Side-chain replacements in a nanobody against a Sphingomonas response regulator

The target, a Sphingomonas response regulator or possibly one domain of it: MNVSNALNLLYVDDEPDLVSVVVRSLNLDRAFAVRAVLSGADAIAMVRDGAWRPDVVLLDVTMPDLDGPETFDRLRALLGDVIPIIFFTARTQSDQVRQLMMRGAAGVLVKPFDPLSLARDVRMLATRWRDLDHDARKASMADR

The starting binder, a nanobody (VHH): EVQLVESGGGLVQAGGSLRLSCVASGINISDRFTAWYRQPPGNERDWVATILGELKLYADSVKGRFTVSRDNAKNTLYLQMNSLEPEDTATYYCWDFEEDIWGQGTLVTVSS

Backbone model:
């Protein structure tokens, strides 16, 4: 008898047609429960509401009004550092990717994407983040 | 029985063009999430293009050279491939998301 543990995935991207393809691709992993919003402001509002909490966030970089990095900072403040936030970007220059990682992202995934691999890539980065974050807290508590 | 059958592959010189077809049966291809993939000899399967409704997405390696389209009356997906390069040599597959089904593939060989 198998118990299914769905992970709540918040996807933030302002392009509605792309969101349709991405949500379907993510749901190839039946352990994801995906909710998508079309703006950083909506993402922040959903998290502040507290009725539904993400276990992982996939976050577009380029959005009008409140962009990905600004949304990241707000979501990090609300969620703490245990919840992985992964950037999803068409920008592939190494300086740009490094800046996103230095901000504390669990990873950076590139657009355009392969529908068959997206969910696996998200889960792999999220799992790595949660394992590393746990180990980091344990190490810091050891003092000496 | 749901089937996807690719055709239109063959041998072509670099710089040439081919049009691949994917005929569907047992499903109506209209407004479905479908994609083209390719498998170069001895390598893993690579994503090429996706179509859902009016949205068309392309891998960077084919953007500007390949066009995906659909003819609903013929229940057929197309992949128009222009400015072909030797690196495009592969077996090309169409894939339907909802049924999770693949065609048998059609071989494209691009000679230098």
């Amino acid at each position: 008898m198998n118990v299914s543990n769905a992970l709540n995935l918040l996807y933030v991207d302002d392009e509605p047609d792309l969101v349709s393809v991405v949500v379907r691709s993510l749901n190839l992993d039946r352990a994801f429960a995906v909710r998508a919003v079309l703006s950083g402001a909506d993402a922040i509002a959903m998290v502040r509401d507290g009725a539904w909490r993400p276990d992982v966030v996939l976050l577009d970089v380029t959005m009008p009004d409140l962009d990905g990095p600004e949304t990241f900072d707000r979501l990090r403040a609300l969620l703490g550092d245990v919840i992985p936030i992964i950037f999803f970007t068409a920008r592939t220059q190494s300086d740009q990717v490094r800046q996103l990682m230095m901000r504390g992202a669990a990873g950076v995934l590139v657009k355009p994407f392969d529908p068959l691999s997206l969910a696996r890539d998200v889960r792999m980065l999220a799992t790595r983040w949660r394992d590393l974050d746990h180990d980091a807290r344990k190490a810091s508590m050891a003092d000496r | 029985e749901v089937q996807l059958v690719e055709s239109g592959g063959g041998l072509v010189q670099a710089g040439g063009s081919l049009r691949l077809s994917c005929v569907a049966s047992g499903i109506n291809i209209s407004d479905r999430f479908t994609a083209w993939y390719r498998q170069p000899p001895g390598n893993e399967r690579d994503w090429v293009a996706t179509i859902l409704g009016e949205l068309k997405l392309y891998a960077d390696s084919v953007k500007g050279r390949f066009t995906v389209s659909r003819d609903n009356a013929k229940n057929t997906l197309y992949l128009q491939m222009n400015s072909l390069e030797p690196e495009d040599t592969a077996t090309y597959y169409c894939w339907d998301f909802e049924e999770d089904i693949w065609g048998q593939g059609t071989l494209v060989t691009v000679s230098s």

The target site is largely helical. One stretch presents Asp17, Ser20, Val21, Arg24 and Leu28 to the nanobody's CDR loops, and another, from Pro112 to Leu116, meets both CDR and framework residues. Numbering is sequential along each chain and follows no antibody scheme.

All structures and binding effects here are computed, and only experiments could confirm them. Each mutant carries one replacement in the incumbent, the best binder so far.

True or false: p.Leu55Lys binds less tightly than the starting design? Binder Leu55, in CDR2, rests against target Asp17 and Val21.

Result: True, predicted binding is far weaker, and the starting design remains the incumbent. The mutant cannot be placed reliably on the target. Although lysine might seem a partner for Asp17, this position probably needs nonpolar bulk.

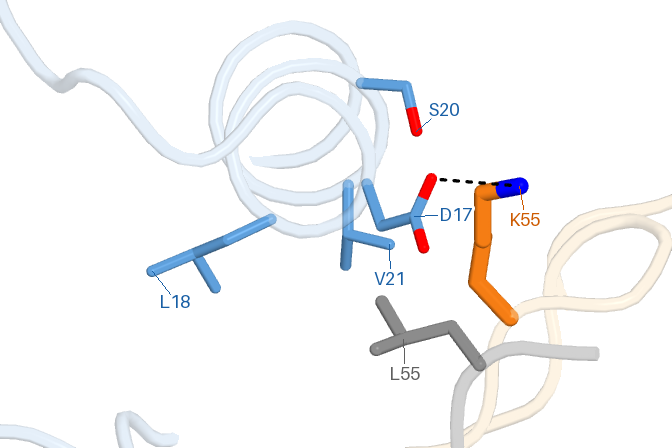
Binder p.Leu55Lys, with the old side chain gray, the new one orange, and target Asp17, Leu18, Ser20 and Val21 blue. These views use one predicted model apiece and draw its polar contacts as dashes; the description keeps to bonds found in a majority of the models.

Is binding lost with p.Phe33Leu? Binder Phe33, in CDR1, spans both stretches of the site, touching target Val21, Arg24 and Pro115.

Result: Yes, modelled binding declines sharply. Leucine keeps Val21 and Arg24 but misses Pro115, and binder Tyr37 loses its hydrogen bond to the backbone of target Leu116. The smaller side chain seems unable to fill the ring's place.

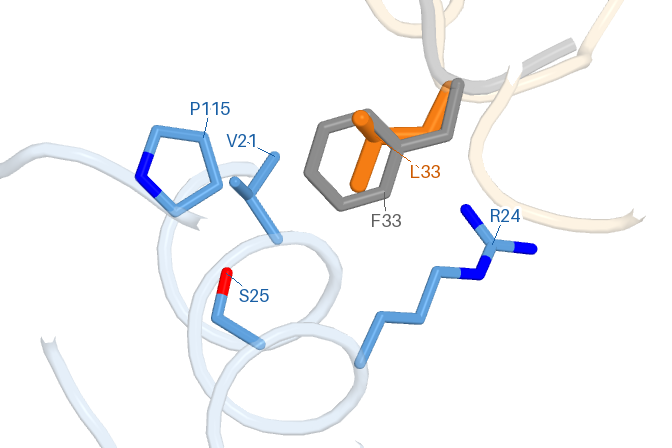
Binder p.Phe33Leu beside target Val21, Arg24, Ser25 and Pro115.

Does p.Leu55Ser favour binding or disfavour it? A small polar residue replaces the CDR2 leucine that meets target Asp17 and Val21.

Result: It strongly disfavours predicted binding. No dependable bound arrangement emerges, so its contacts are unknown, but serine presumably offers too little nonpolar surface to cover Val21.

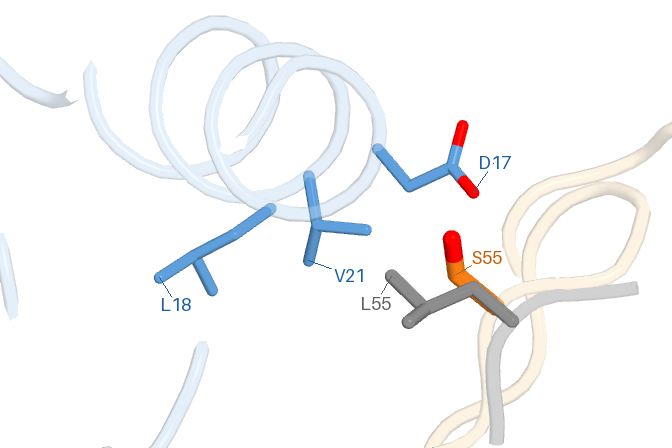
Binder p.Leu55Ser with target Asp17, Leu18 and Val21.

True or false: p.Leu52Pro binds less tightly than the incumbent? Binder Leu52, in CDR2, lies along target Ser20, Val21 and Arg24.

Result: True, it is expected to bind much less tightly. The model of the complex is too uncertain to show why. Proline has less reach and constrains the backbone, either of which could spoil the loop's fit.

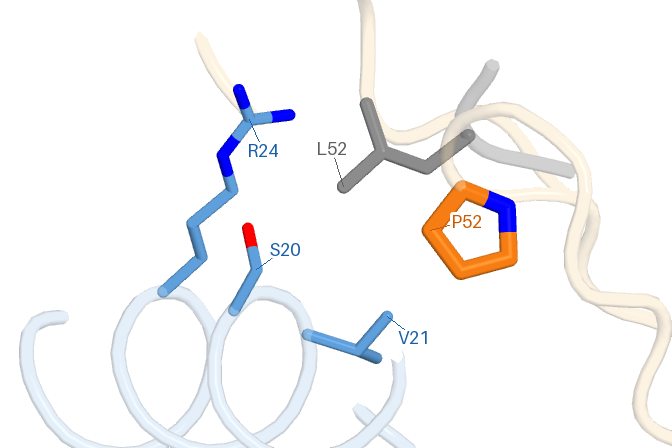
Binder p.Leu52Pro near target Ser20, Val21 and Arg24.

Is binding lost with p.Phe97Leu? Binder Phe97, in CDR3, sits against target Arg24 and Leu28.

Result: No, predicted binding improves, and this mutant becomes the incumbent, carrying Leu97 forward. Leucine touches the same residues, so the contacts alone do not explain the gain. A smaller nonpolar side chain may settle more easily between them.

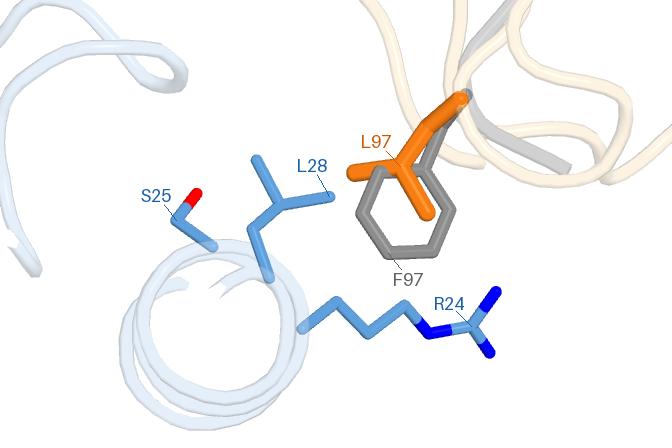
Binder p.Phe97Leu beside target Arg24, Ser25 and Leu28.

Does p.Phe33Tyr favour binding or disfavour it? This adds a hydroxyl to the CDR1 ring that contacts target Val21, Arg24 and Pro115.

Result: It disfavours computed binding, so Phe33 stays. Tyrosine retains those contacts and forms a hydrogen bond to target Ser25. Binder Trp95 gains target Pro115, while binder Leu52 loses target Ser20. The new bond may not repay the cost of burying and accommodating a polar group.

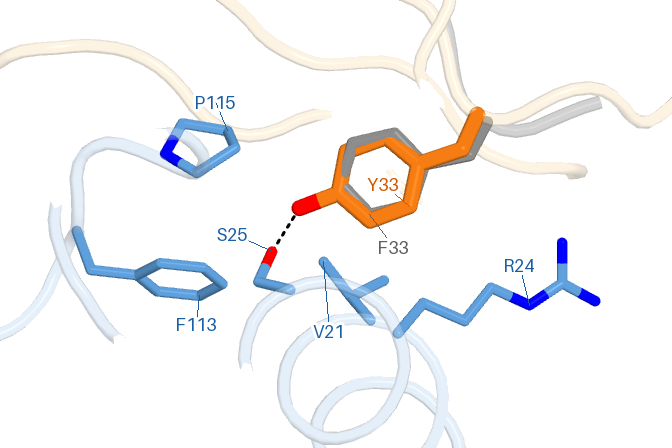
Binder p.Phe33Tyr among target Val21, Arg24, Ser25, Phe113 and Pro115.

True or false: p.Glu98Asp binds less tightly than the incumbent? There, binder Glu98 in CDR3 forms a salt bridge with target Arg24.

Result: False, predicted binding is roughly equal, and the incumbent keeps Glu98. Aspartate makes the same salt bridge, suggesting that charge matters more here than length.

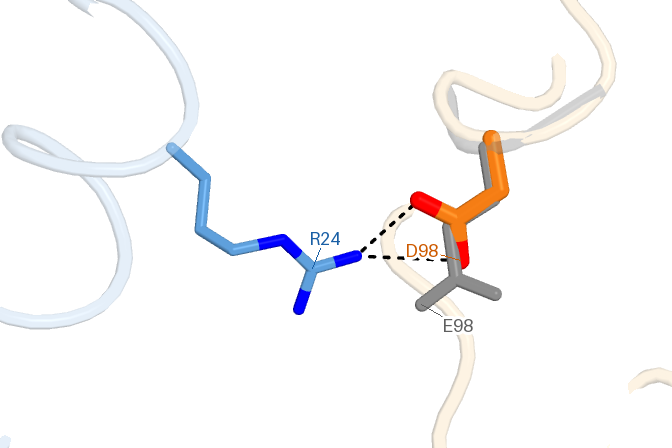
Binder p.Glu98Asp with target Arg24.

Is binding lost with p.Leu52Gln? An amide side chain replaces the CDR2 leucine lying against target Ser20, Val21 and Arg24.

Result: Yes, modelled binding falls steeply. Glutamine still meets Val21 and Arg24 but leaves Ser20, and binder Leu55 parts from target Asp17. A side chain of different shape and polarity may unsettle the way CDR2 lies on the helix.

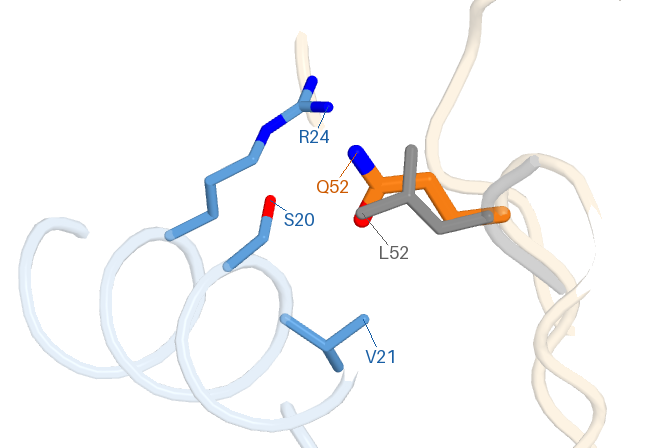
Binder p.Leu52Gln beside target Ser20, Val21 and Arg24.

Does p.Asp31Trp favour binding or disfavour it? Binder Asp31, in CDR1, only grazes target Arg24.

Result: It disfavours predicted binding. Tryptophan also just brushes Arg24, so the contacts offer no clear explanation. Losing a negative charge near the arginine is one possibility.

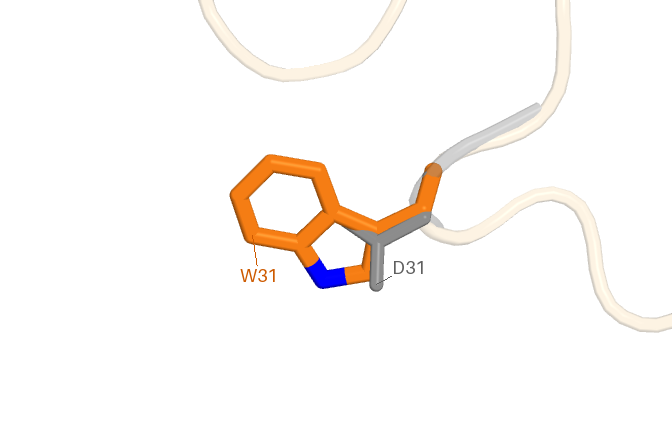
Binder p.Asp31Trp, with no target residue close enough to draw.

True or false: p.Trp95Leu binds less tightly than the incumbent? Binder Trp95, in CDR3, leans on target Leu116.

Result: False, computed binding is about the same, and Trp95 stays. Leucine maintains the Leu116 contact. Binder Phe33 gains target Ser25, and binder Leu97 trades target Arg24 for Pro115 and Leu116, while binder Leu52 loses target Ser20. Shifts among the neighbours may make up for the missing bulk.

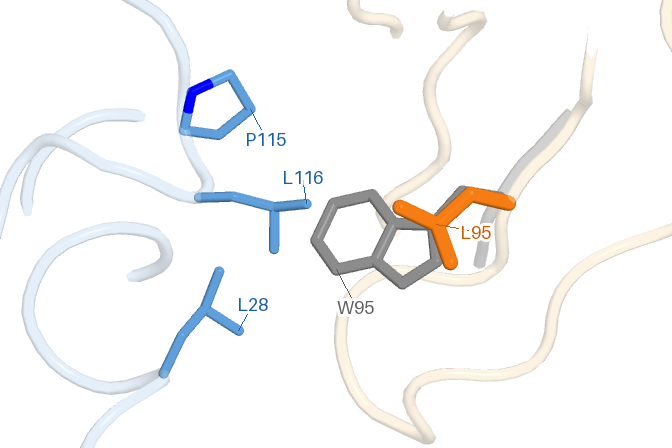
Binder p.Trp95Leu near target Leu28, Pro115 and Leu116.

Is binding lost with p.Leu97Gln? The incumbent's Leu97, in CDR3, contacts target Arg24 and Leu28.

Result: Yes, predicted binding declines. Glutamine makes only glancing contact with either, and the salt bridge from binder Glu98 to target Arg24 disappears. Leu28 and the hydrocarbon part of Arg24 probably prefer a nonpolar neighbour.

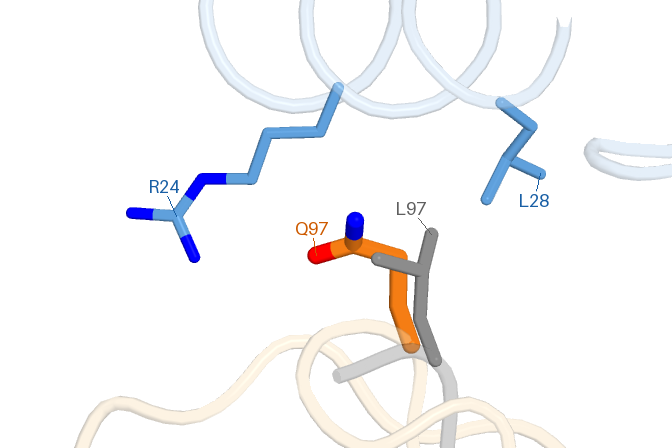
Binder p.Leu97Gln with target Arg24 and Leu28.

Does p.Phe33His favour binding or disfavour it? A smaller, more polar ring replaces the CDR1 ring that touches target Val21, Arg24 and Pro115.

Result: It heavily disfavours modelled binding. The mutant has no trustworthy placement from which to read contacts. Aromatic character alone appears insufficient, and the ring's size and nonpolar surface may count too.

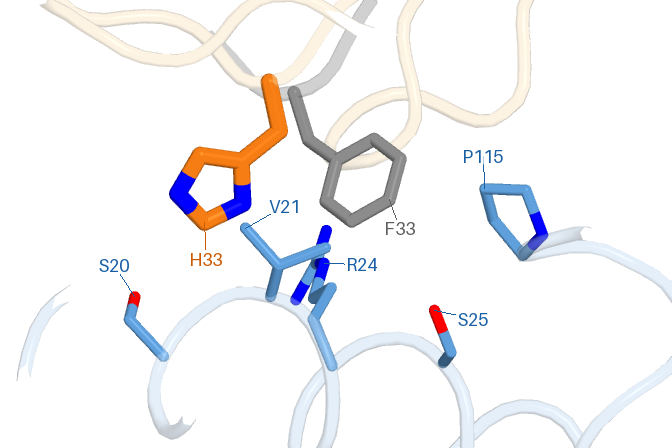
Binder p.Phe33His with target Ser20, Val21, Arg24, Ser25 and Pro115.

True or false: p.Phe33Gln binds less tightly than the incumbent? Here a flexible amide takes the CDR1 ring's place against target Val21, Arg24 and Pro115.

Result: True, predicted binding is far weaker. Glutamine touches Val21 and Arg24 and hydrogen-bonds to target Ser25, but it loses Pro115, which binder Trp95 now contacts. A polar bond seems a poor substitute for the ring's broad nonpolar face.

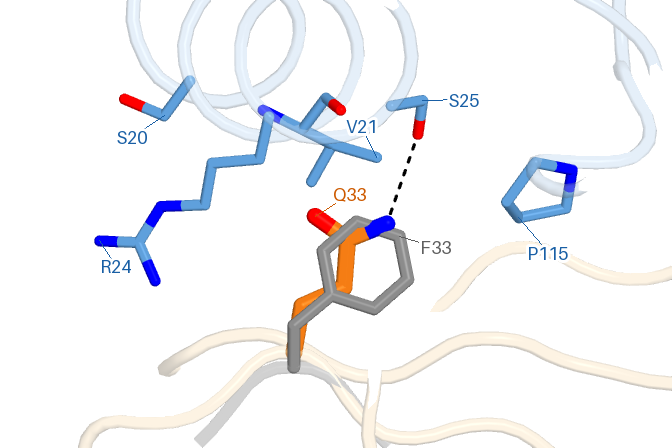
Binder p.Phe33Gln among target Ser20, Val21, Arg24, Ser25 and Pro115.

Is binding lost with p.Glu98Arg? This reverses the charge of the CDR3 glutamate paired with target Arg24.

Result: Yes, computed binding drops greatly. The salt bridge is gone, and the new arginine finds no lasting contact with the target. Repulsion from Arg24 may add to the loss, which fits the tolerance of aspartate here.

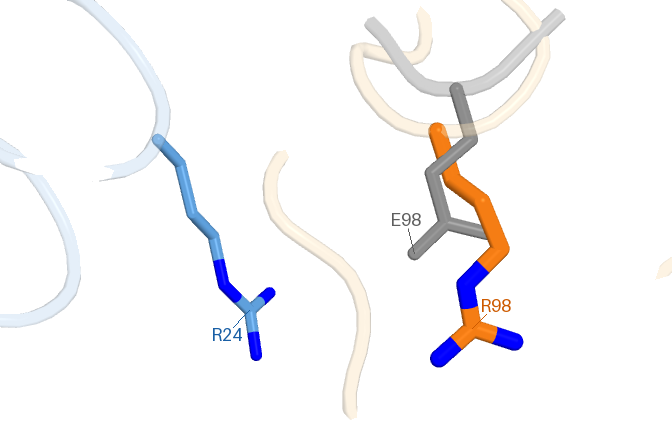
Binder p.Glu98Arg with target Arg24.

Does p.Leu52Ile favour binding or disfavour it? An isomer replaces the CDR2 leucine that meets target Ser20, Val21 and Arg24.

Result: It strongly disfavours predicted binding. Isoleucine holds Val21 and Arg24 but not Ser20. Binder Leu55 also loses target Asp17, and binder Leu97 loses target Arg24. Isoleucine is similarly nonpolar but branches nearer the backbone, so this position seems to depend on leucine's shape, which proline and glutamine also lack.

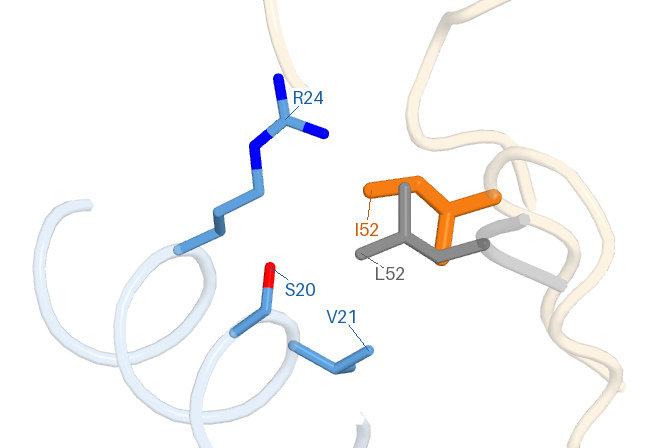
Binder p.Leu52Ile near target Ser20, Val21 and Arg24.

True or false: p.Leu55Phe binds less tightly than the incumbent? An aromatic side chain replaces the CDR2 leucine resting on target Asp17 and Val21.

Result: False, it is predicted to bind more tightly and becomes the incumbent. Phenylalanine keeps both contacts and also reaches target Leu18. Covering more nonpolar surface is the likely benefit, consistent with the poor showing of lysine and serine.

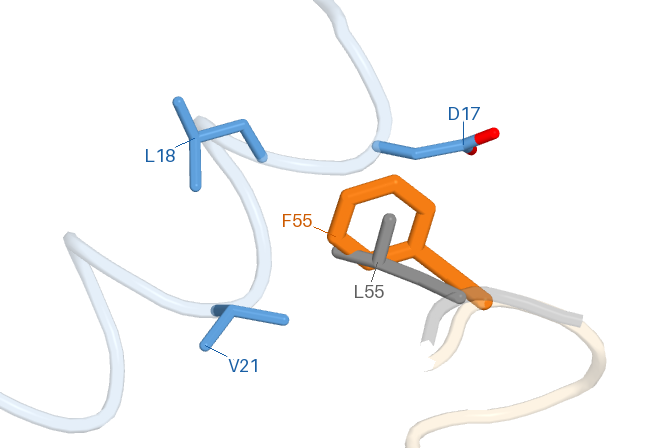
Binder p.Leu55Phe beside target Asp17, Leu18 and Val21.

The best design overall combines p.Phe97Leu and p.Leu55Phe. Its interface is modelled with confidence, and its predicted binding is far better than that of the starting design.

Its sequence: EVQLVESGGGLVQAGGSLRLSCVASGINISDRFTAWYRQPPGNERDWVATILGEFKLYADSVKGRFTVSRDNAKNTLYLQMNSLEPEDTATYYCWDLEEDIWGQGTLVTVSS

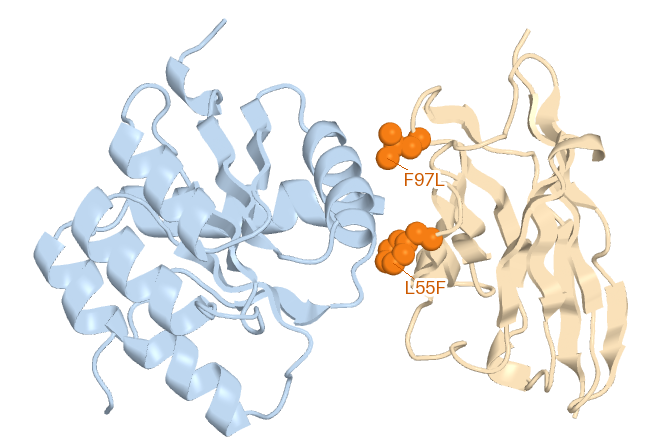
The whole final complex, with the target pale blue, the binder pale orange, and the side chains from p.Leu55Phe and p.Phe97Leu as orange spheres.

Against this target, the predictions favour well-fitted nonpolar side chains around its Val21 and Arg24. In the binder, that means phenylalanine at 33 reaching across to target Pro115, leucine at 52 along the helix, phenylalanine at 55 extending to target Leu18, and leucine at 97 against target Leu28. Binder position 95 accepts tryptophan or leucine. Position 98 does equally well with either acidic residue, although its salt bridge to target Arg24 is not among the final model's contacts.

The binder's framework covers the other stretch of the site. Its Tyr37 hydrogen-bonds to target Asp114 and the Leu116 backbone, its Trp47 lies over target Pro112 to Pro115, and its Trp102 touches target Leu116. Binder Leu57, in CDR2, links the stretches by meeting target Leu18, Val21 and Phe113. No mutant tests these positions, so their roles are inferred from contacts alone.

The predictions argue against polar replacements at binder positions 33, 52, 55 and 97, even where one adds a hydrogen bond. They also disfavour a smaller side chain at 33, proline or isoleucine at 52, tryptophan at 31, and a positive charge at 98.